# Tuning a nanobody against a DUF2845 protein

The target is a DUF2845 domain-containing protein from Atopomonas hussainii: MKAIPLSLTLLAGLLMASQAHAMRCGSKLVNEGDLAFEVLERCGEPKSRDIVGYTLSYDQRREFKIEEWIYGPKSGVYYILNFEGTRLHRIETRRKQ

The starting binder is a nanobody: QVQLQESGGGLVQAGGSLRLSCAASGRTSSSFIMAWFRQTPGKEREFVAAIRLSSGRALYADSVKGRLTISRGNAKNTVSLQMNVLKPDDTAVYYCAAFPPGRRSSKVYWGQGTQVTVSS

Predicted starting complex, target first:
């Protein structure tokens, strides 16, 4: 039985991807893939911003900054936003102690 | 790839107006976001305004709301920044930027910049 419809497989994959991390700022959402200036305008200045590394090009030169922005606490949760260059690549959460 | 050319900069007295224009050429599409940033010596480039080409939806920095207006230009792949009630603090090199679509895309295309000088 190898005839799983391609549409069902794609839908399951999309649902898993669409449940990736997001952060709410008022009535607006910030999602992975958003641009840094969009995040700032939707959410304001983060509690902290730090350069935590750089991506490297194939010739080992610095290509893009990796920045960590921290928001919160929001309902007991801190949000850690990881940017590569101007693009939000990852949202992580940590519970306030 | 994508080339951006700014125009419209110059010298203006405080309270005056200028209109900047940016023309994009090369591999562009309506899925791009186009933006204006500005820079004074010794500082990082500061976001001013952005527009999504497909929808015309605009986003502004708080420092410029009500004074600056970004819009799609009359010519294809052109955006403009109408700058009103200019202040000496608006003096900067203004850069056009283009952000291609794509969740993982960190590429940004920049123009060469146009000087805006606001005298008191």
């Amino acid at each position: 039985m190898k005839a799983i419809p391609l549409s069902l497989t794609l839908l399951a994959g999309l649902l898993m991807a669409s449940q990736a991390h997001a952060m709410r700022c008022g009535s607006k959402l910030v999602n992975e893939g958003d641009l840094a200036f969009e995040v700032l305008e939707r959410c304001g200045e983060p509690k902290s911003r730090d350069i935590v590394g750089y991506t490297l090009s194939y010739d080992q030169r610095r290509e893009f900054k990796i920045e960590e922005w921290i928001y919160g606490p929001k309902s007991g949760v801190y949000y850690i936003l990881n940017f590569e260059g101007t693009r939000l690549h990852r949202i992580e959460t940590r519970r306030k102690q | 790839q994508v080339q951006l050319q700014e125009s419209g900069g110059g010298l203006v007295q405080a309270g005056g107006s200028l209109r900047l224009s940016c023309a994009a050429s090369g591999r562009t599409s309506s899925s791009f976001i186009m933006a204006w940033f500005r820079q004074t010596p010794g500082k990082e480039r500061e976001f001013v305004a952005a527009i999504r080409l497909s929808s015309g939806r605009a986003l502004y920095a708080d420092s410029v709301k009500g004074r600056l207006t970004i819009s799609r230009g009359n010519a294809k792949n052109t955006v403009s920044l109408q700058m009103n009630v200019l202040k000496p603090d608006d003096t900067a090199v203004y850069y056009c930027a283009a952000f291609p679509p794509g969740r993982r895309s960190s590429k940004v295309y920049w123009g060469q910049g146009t000087q805006v000088t606001v005298s008191s």

The site includes the target's helical F37, E38 and E41, a loop from E32 to L35, the stretch from E84 to H89, and strand residues I51, F64 and K65. Numbering is sequential along each chain and follows no antibody scheme. Every structure here is predicted, and every outcome is computed from it rather than measured. Each candidate is made from, and compared with, the best design so far, called the incumbent.

## 1. R52I

The binder's R52, in CDR2, forms a salt bridge with target E38. What happens when R52I puts a hydrophobic side chain there?

The candidate ranks worse, and the prediction cannot place it reliably on the target. Isoleucine has no polar group to offer E38, which may explain the loss.

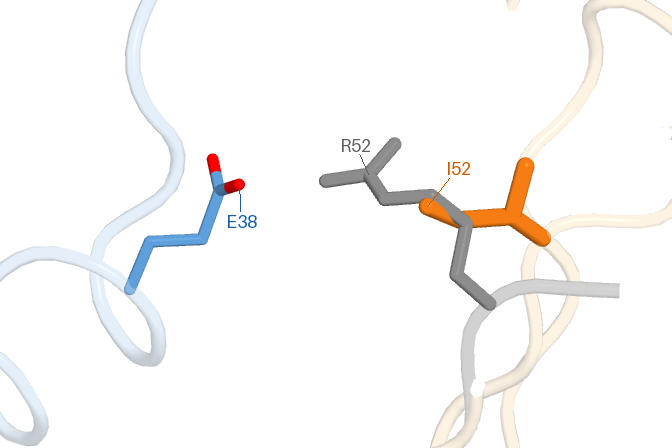
R52I near target E38, with the old side chain gray, the new one orange and target residues blue. These views use one predicted model apiece and draw its polar contacts as dashes; only those that persist from model to model count as bonds in the text.

## 2. S106T

In CDR3, the binder's S106 only grazes target F64. Does the extra methyl group of S106T matter?

Predicted affinity is about the same, so the incumbent stays. Threonine rests against target F64 and E84, but the added contact brings no evident gain.

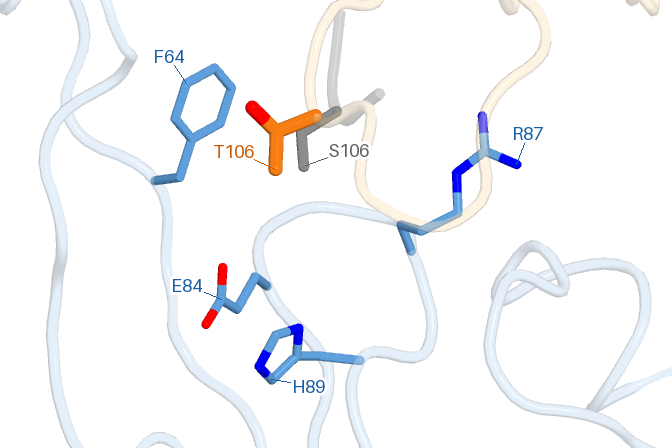
S106T with target F64, E84, R87 and H89.

## 3. G102Y

The binder's G102, also in CDR3, hydrogen-bonds through its backbone to target R87. How does the loop respond to G102Y?

This candidate comes out behind in the prediction, with no dependable binding arrangement. The large ring may crowd the loop or change its shape.

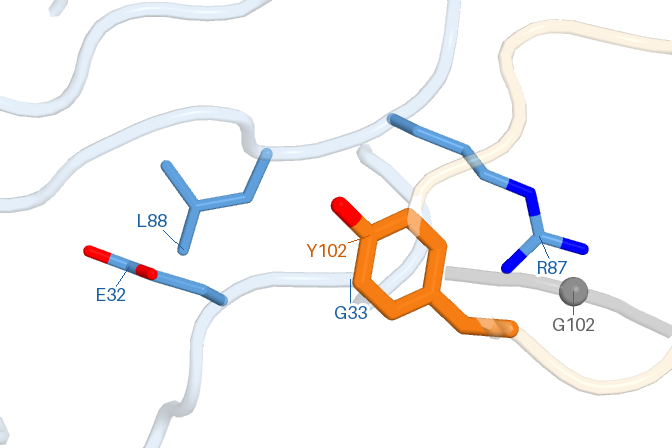
G102Y with target E32, G33, R87 and L88.

## 4. R52Y

What if R52Y replaces the binder's arginine, salt-bridged to target E38, with a neutral aromatic residue?

The candidate ranks better and becomes the incumbent. Y52 hydrogen-bonds to E38, and binder R103 gains a salt bridge with target D34. Unlike isoleucine, tyrosine keeps a polar link, and its ring may hold that link more steadily than flexible arginine does.

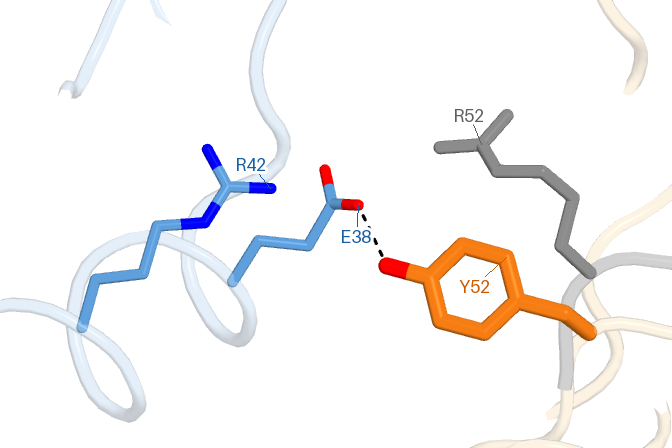
R52Y with target E38 and R42.

## 5. L59I and F99I

The binder's L59, in CDR2, lies against target F37, E38 and E41, while its F99, in CDR3, meets target L35, F37 and T86. What do L59I and F99I do together?

They are predicted to strengthen binding, and both are carried forward. I59 keeps the same partners, I99 keeps L35 and F37, and the binder's framework E44 now reaches target I51. The isoleucines may fit more snugly around target F37, though neither mutation can be credited alone.

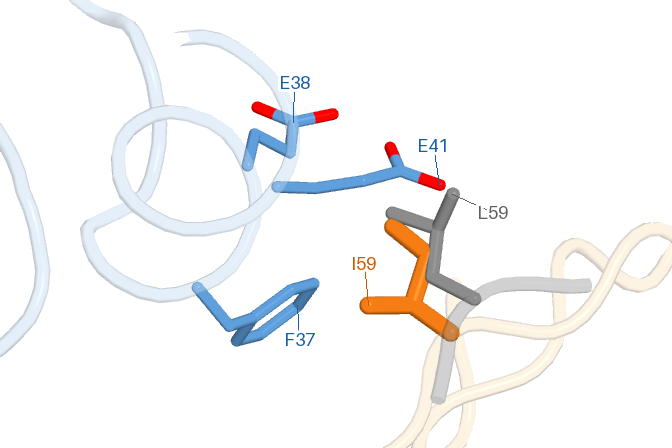
L59I with target F37, E38 and E41.

## 6. Y52R

The binder's Y52 hydrogen-bonds to target E38. With both isoleucines in place, how does the reversal Y52R fare?

It is far inferior by the score, and its placement on the target is uncertain. This supports the earlier comparison: beside this glutamate, tyrosine's shape and hydroxyl seem to matter more than an opposite charge.

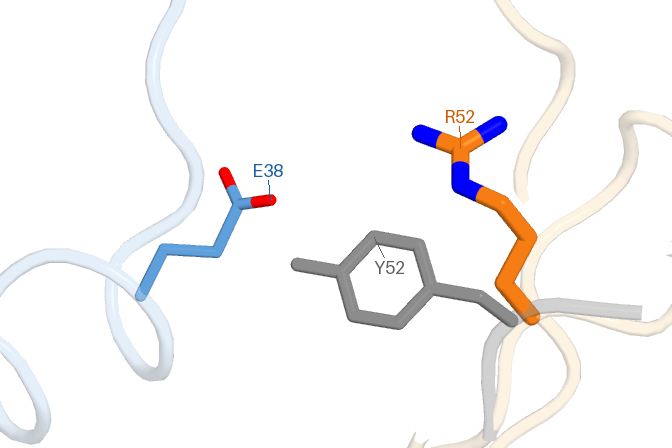
Y52R laid onto the earlier design's pose, with target E38.

## 7. R103W

The binder's R103, in CDR3, hydrogen-bonds to the backbone of target E32, lies against G33 and forms a salt bridge with D34. What follows from R103W?

Predicted affinity is far lower, and no trustworthy pose emerges. Tryptophan is large but uncharged, so it probably cannot replace arginine on this acidic loop.

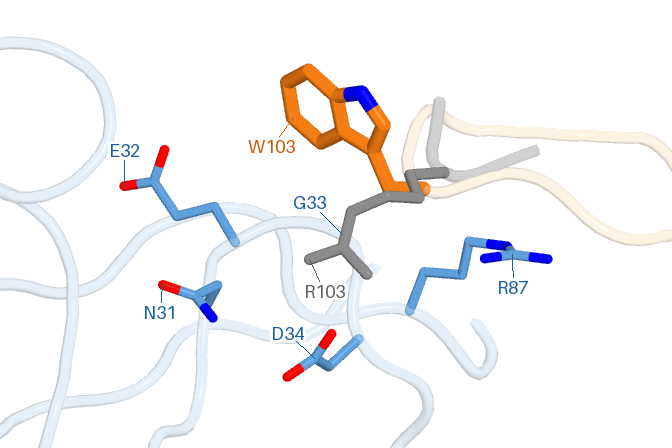
R103W with target N31, E32, G33, D34 and R87.

## 8. R103S

How does R103S, which brings a small polar side chain, affect the same binder position facing target E32, G33 and D34?

The candidate ranks worse. Serine only brushes target E32, G33 and R87. It lacks the charge for the salt bridge and appears too short for the hydrogen bond.

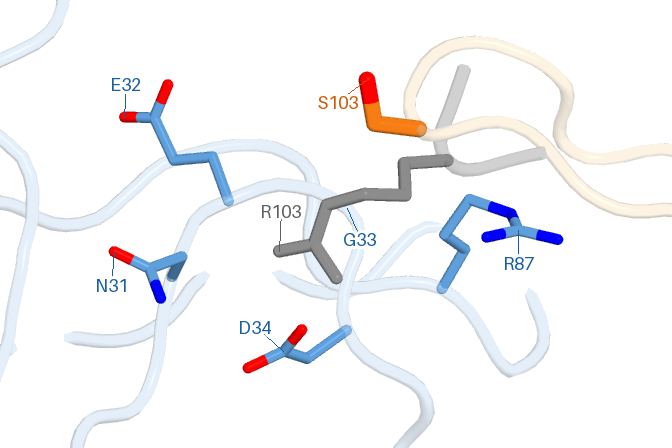
R103S with target N31, E32, G33, D34 and R87.

## 9. S105Y

The backbone of binder S105, in CDR3, hydrogen-bonds to target R87. What does S105Y change?

It is predicted to weaken binding. Tyrosine contacts target H89, the binder's own F37 meets target F37, and binder R104 forms a salt bridge with target E32. However, the bond to R87 disappears, as does the packing of binder S106 against target F64. Those losses seem to outweigh the gains.

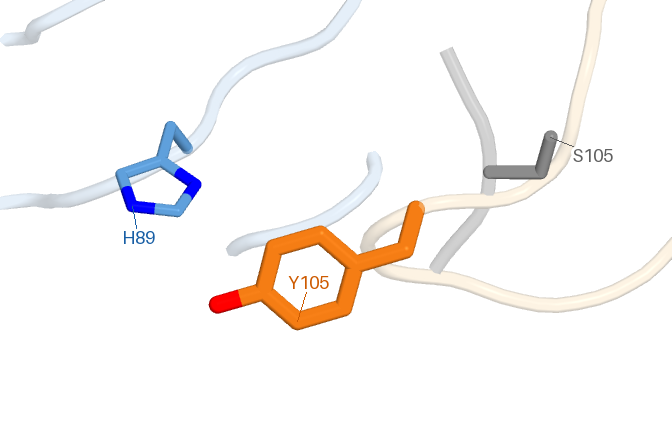
S105Y with target H89.

## 10. A50V and I99V

The binder's A50, in CDR2, touches target F37, and its I99 touches target L35 and F37. What happens when A50V enlarges one side chain and I99V shortens the other?

The pair comes out far behind in the prediction. The binder shifts: V50 still meets target F37, but V99 retains only L35, and binder E44 leaves target I51. The fit around F37 is probably sensitive to shape, although the two effects cannot be separated.

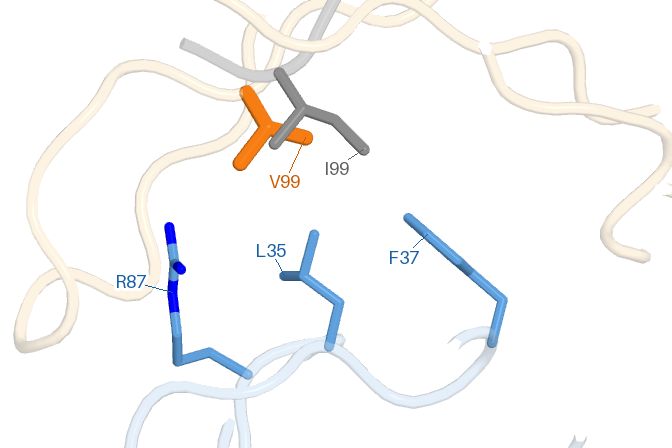
I99V with target L35, F37 and R87.

## 11. S105N

The incumbent still has S105, with its backbone bond to target R87. Where does the modest enlargement S105N lead?

The candidate is inferior by the score. N105 makes no lasting target contact, binder R103 loses its bond to target E32, and binder S106 loses its packing against target F64. Binder E44 does meet target K65. Since both replacements lose the R87 bond, small serine may help maintain the loop's shape.

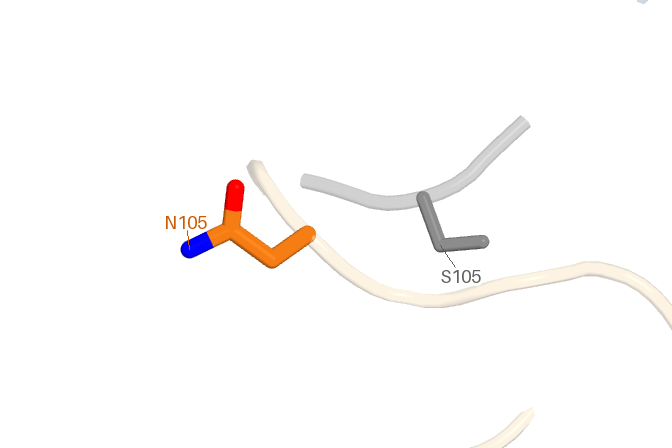
S105N, with no target residue near enough to draw.

## 12. R103L

What does an aliphatic side chain, introduced by R103L, do where the binder's arginine engages target E32, G33 and D34?

The candidate ranks far worse. Leucine merely skims target G33 and R87, and binder E44 trades target I51 for K65. Together with tryptophan and serine, this suggests that the position needs arginine's charge and reach.

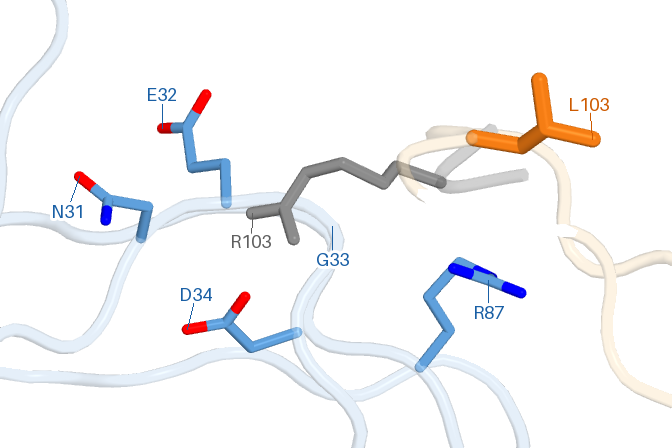
R103L with target N31, E32, G33, D34 and R87.

## 13. T28I

The binder's T28, in CDR1, has no consistent contact with the target. Does T28I make a difference?

Predicted affinity is higher, and the mutation is kept. I28 has no regular target partner either, although binder S106 gains contact with target E84. The contacts offer no direct explanation.

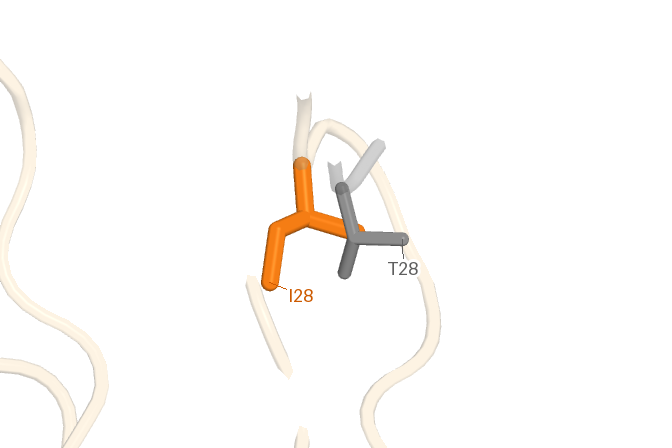
T28I, with no target residue near enough to draw.

## 14. G102N

Binder G102 bonds through its backbone to target R87. How does G102N compare with the incumbent?

It comes out ahead in the prediction and becomes the new incumbent. N102 makes the same backbone bond, so the contacts do not explain the gain. Asparagine might restrain the loop more than glycine does without the bulk of tyrosine.

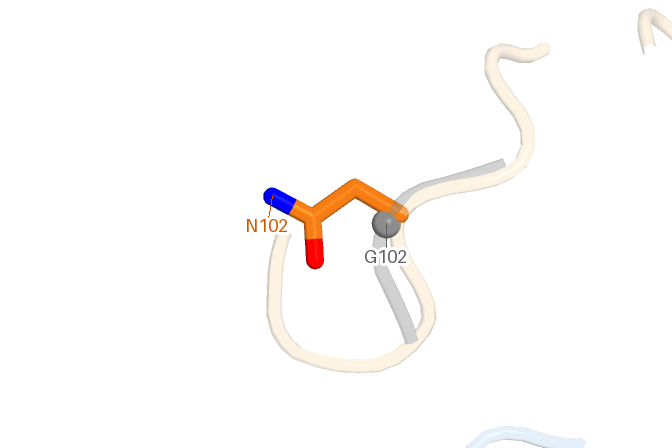
G102N, with no target residue close enough to show.

## 15. V108Y

The binder's V108, in CDR3, makes only glancing contact with target T86. What is the effect of V108Y?

The candidate ranks worse, even though tyrosine lies against target L35 and T86 and hydrogen-bonds to T86. These added contacts leave the decline unexplained.

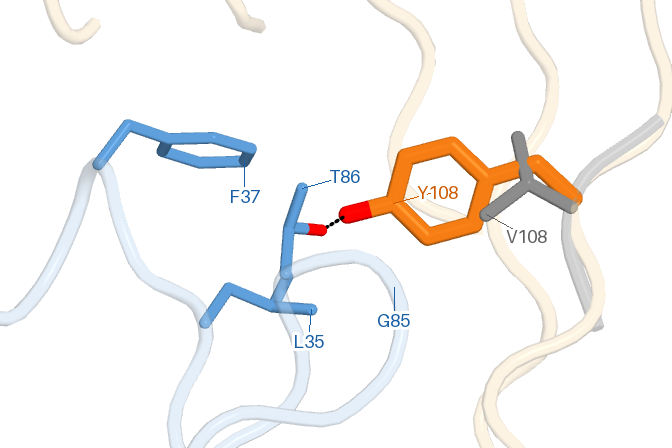
V108Y with target L35, F37, G85 and T86.

## 16. P100Y and S106D

In CDR3, binder P100 makes a backbone hydrogen bond to target R87. Binder S106 now sits against target F64 and E84, hydrogen-bonding to the E84 backbone and to H89. How do P100Y and S106D fare together?

They are predicted to weaken binding greatly. Y100 keeps its bond to R87, but binder N102 loses its own. D106 touches target F64 and H89, lacks serine's hydrogen bonds and brings a negative charge near target E84. Repulsion and a disturbed loop are both plausible, and neither mutation is tested alone.

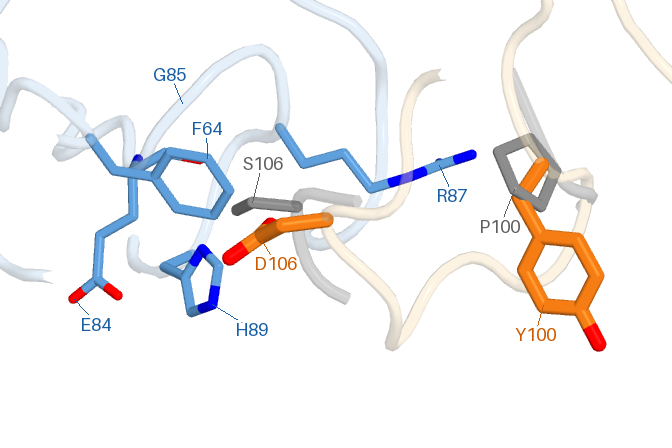
S106D and P100Y with target F64, E84, G85, R87 and H89.

## The resulting design

The best design is candidate 14, carrying T28I, R52Y, L59I, F99I and G102N. It ranks far better than the start, and its interface is predicted with confidence.

Its sequence is: QVQLQESGGGLVQAGGSLRLSCAASGRISSSFIMAWFRQTPGKEREFVAAIYLSSGRAIYADSVKGRLTISRGNAKNTVSLQMNVLKPDDTAVYYCAAIPPNRRSSKVYWGQGTQVTVSS

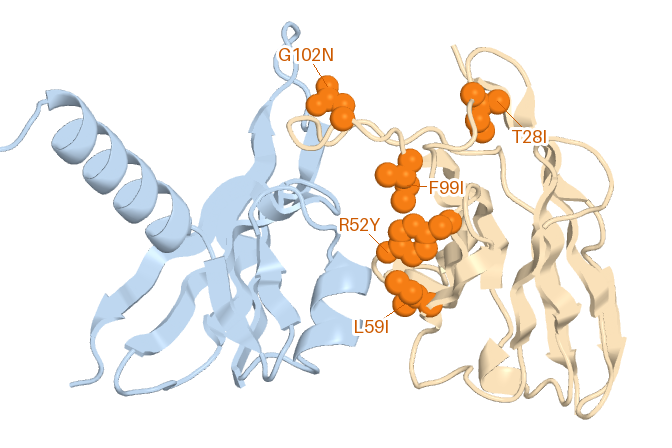
The final complex, with the target pale blue, the binder pale orange and the side chains that differ from the start as orange spheres.

## What this target wants

The predictions favor a close hydrophobic fit around target F37, supplied by binder F47, A50, I59 and I99. Polar links flank it: tyrosine at binder position 52 for target E38, and arginine at 103 for the target's E32 to D34 loop. Binder E44 and R57 add salt bridges to target K65 and E41, respectively, though neither position is varied.

The predictions also favor a CDR3 that presents its backbone to target R87 at P100, N102 and S105, with a small, neutral hydroxyl side chain at 106. Isoleucine at binder position 28 helps for reasons that remain unclear.

On the binder, they disfavor uncharged replacements for R103, isoleucine or arginine at 52, asparagine at 105, and tyrosine at 102, 105 or 108. The pairs A50V with I99V and P100Y with S106D also fare badly. Preserving the loop's hydrogen bonds appears to count for more than adding contacts.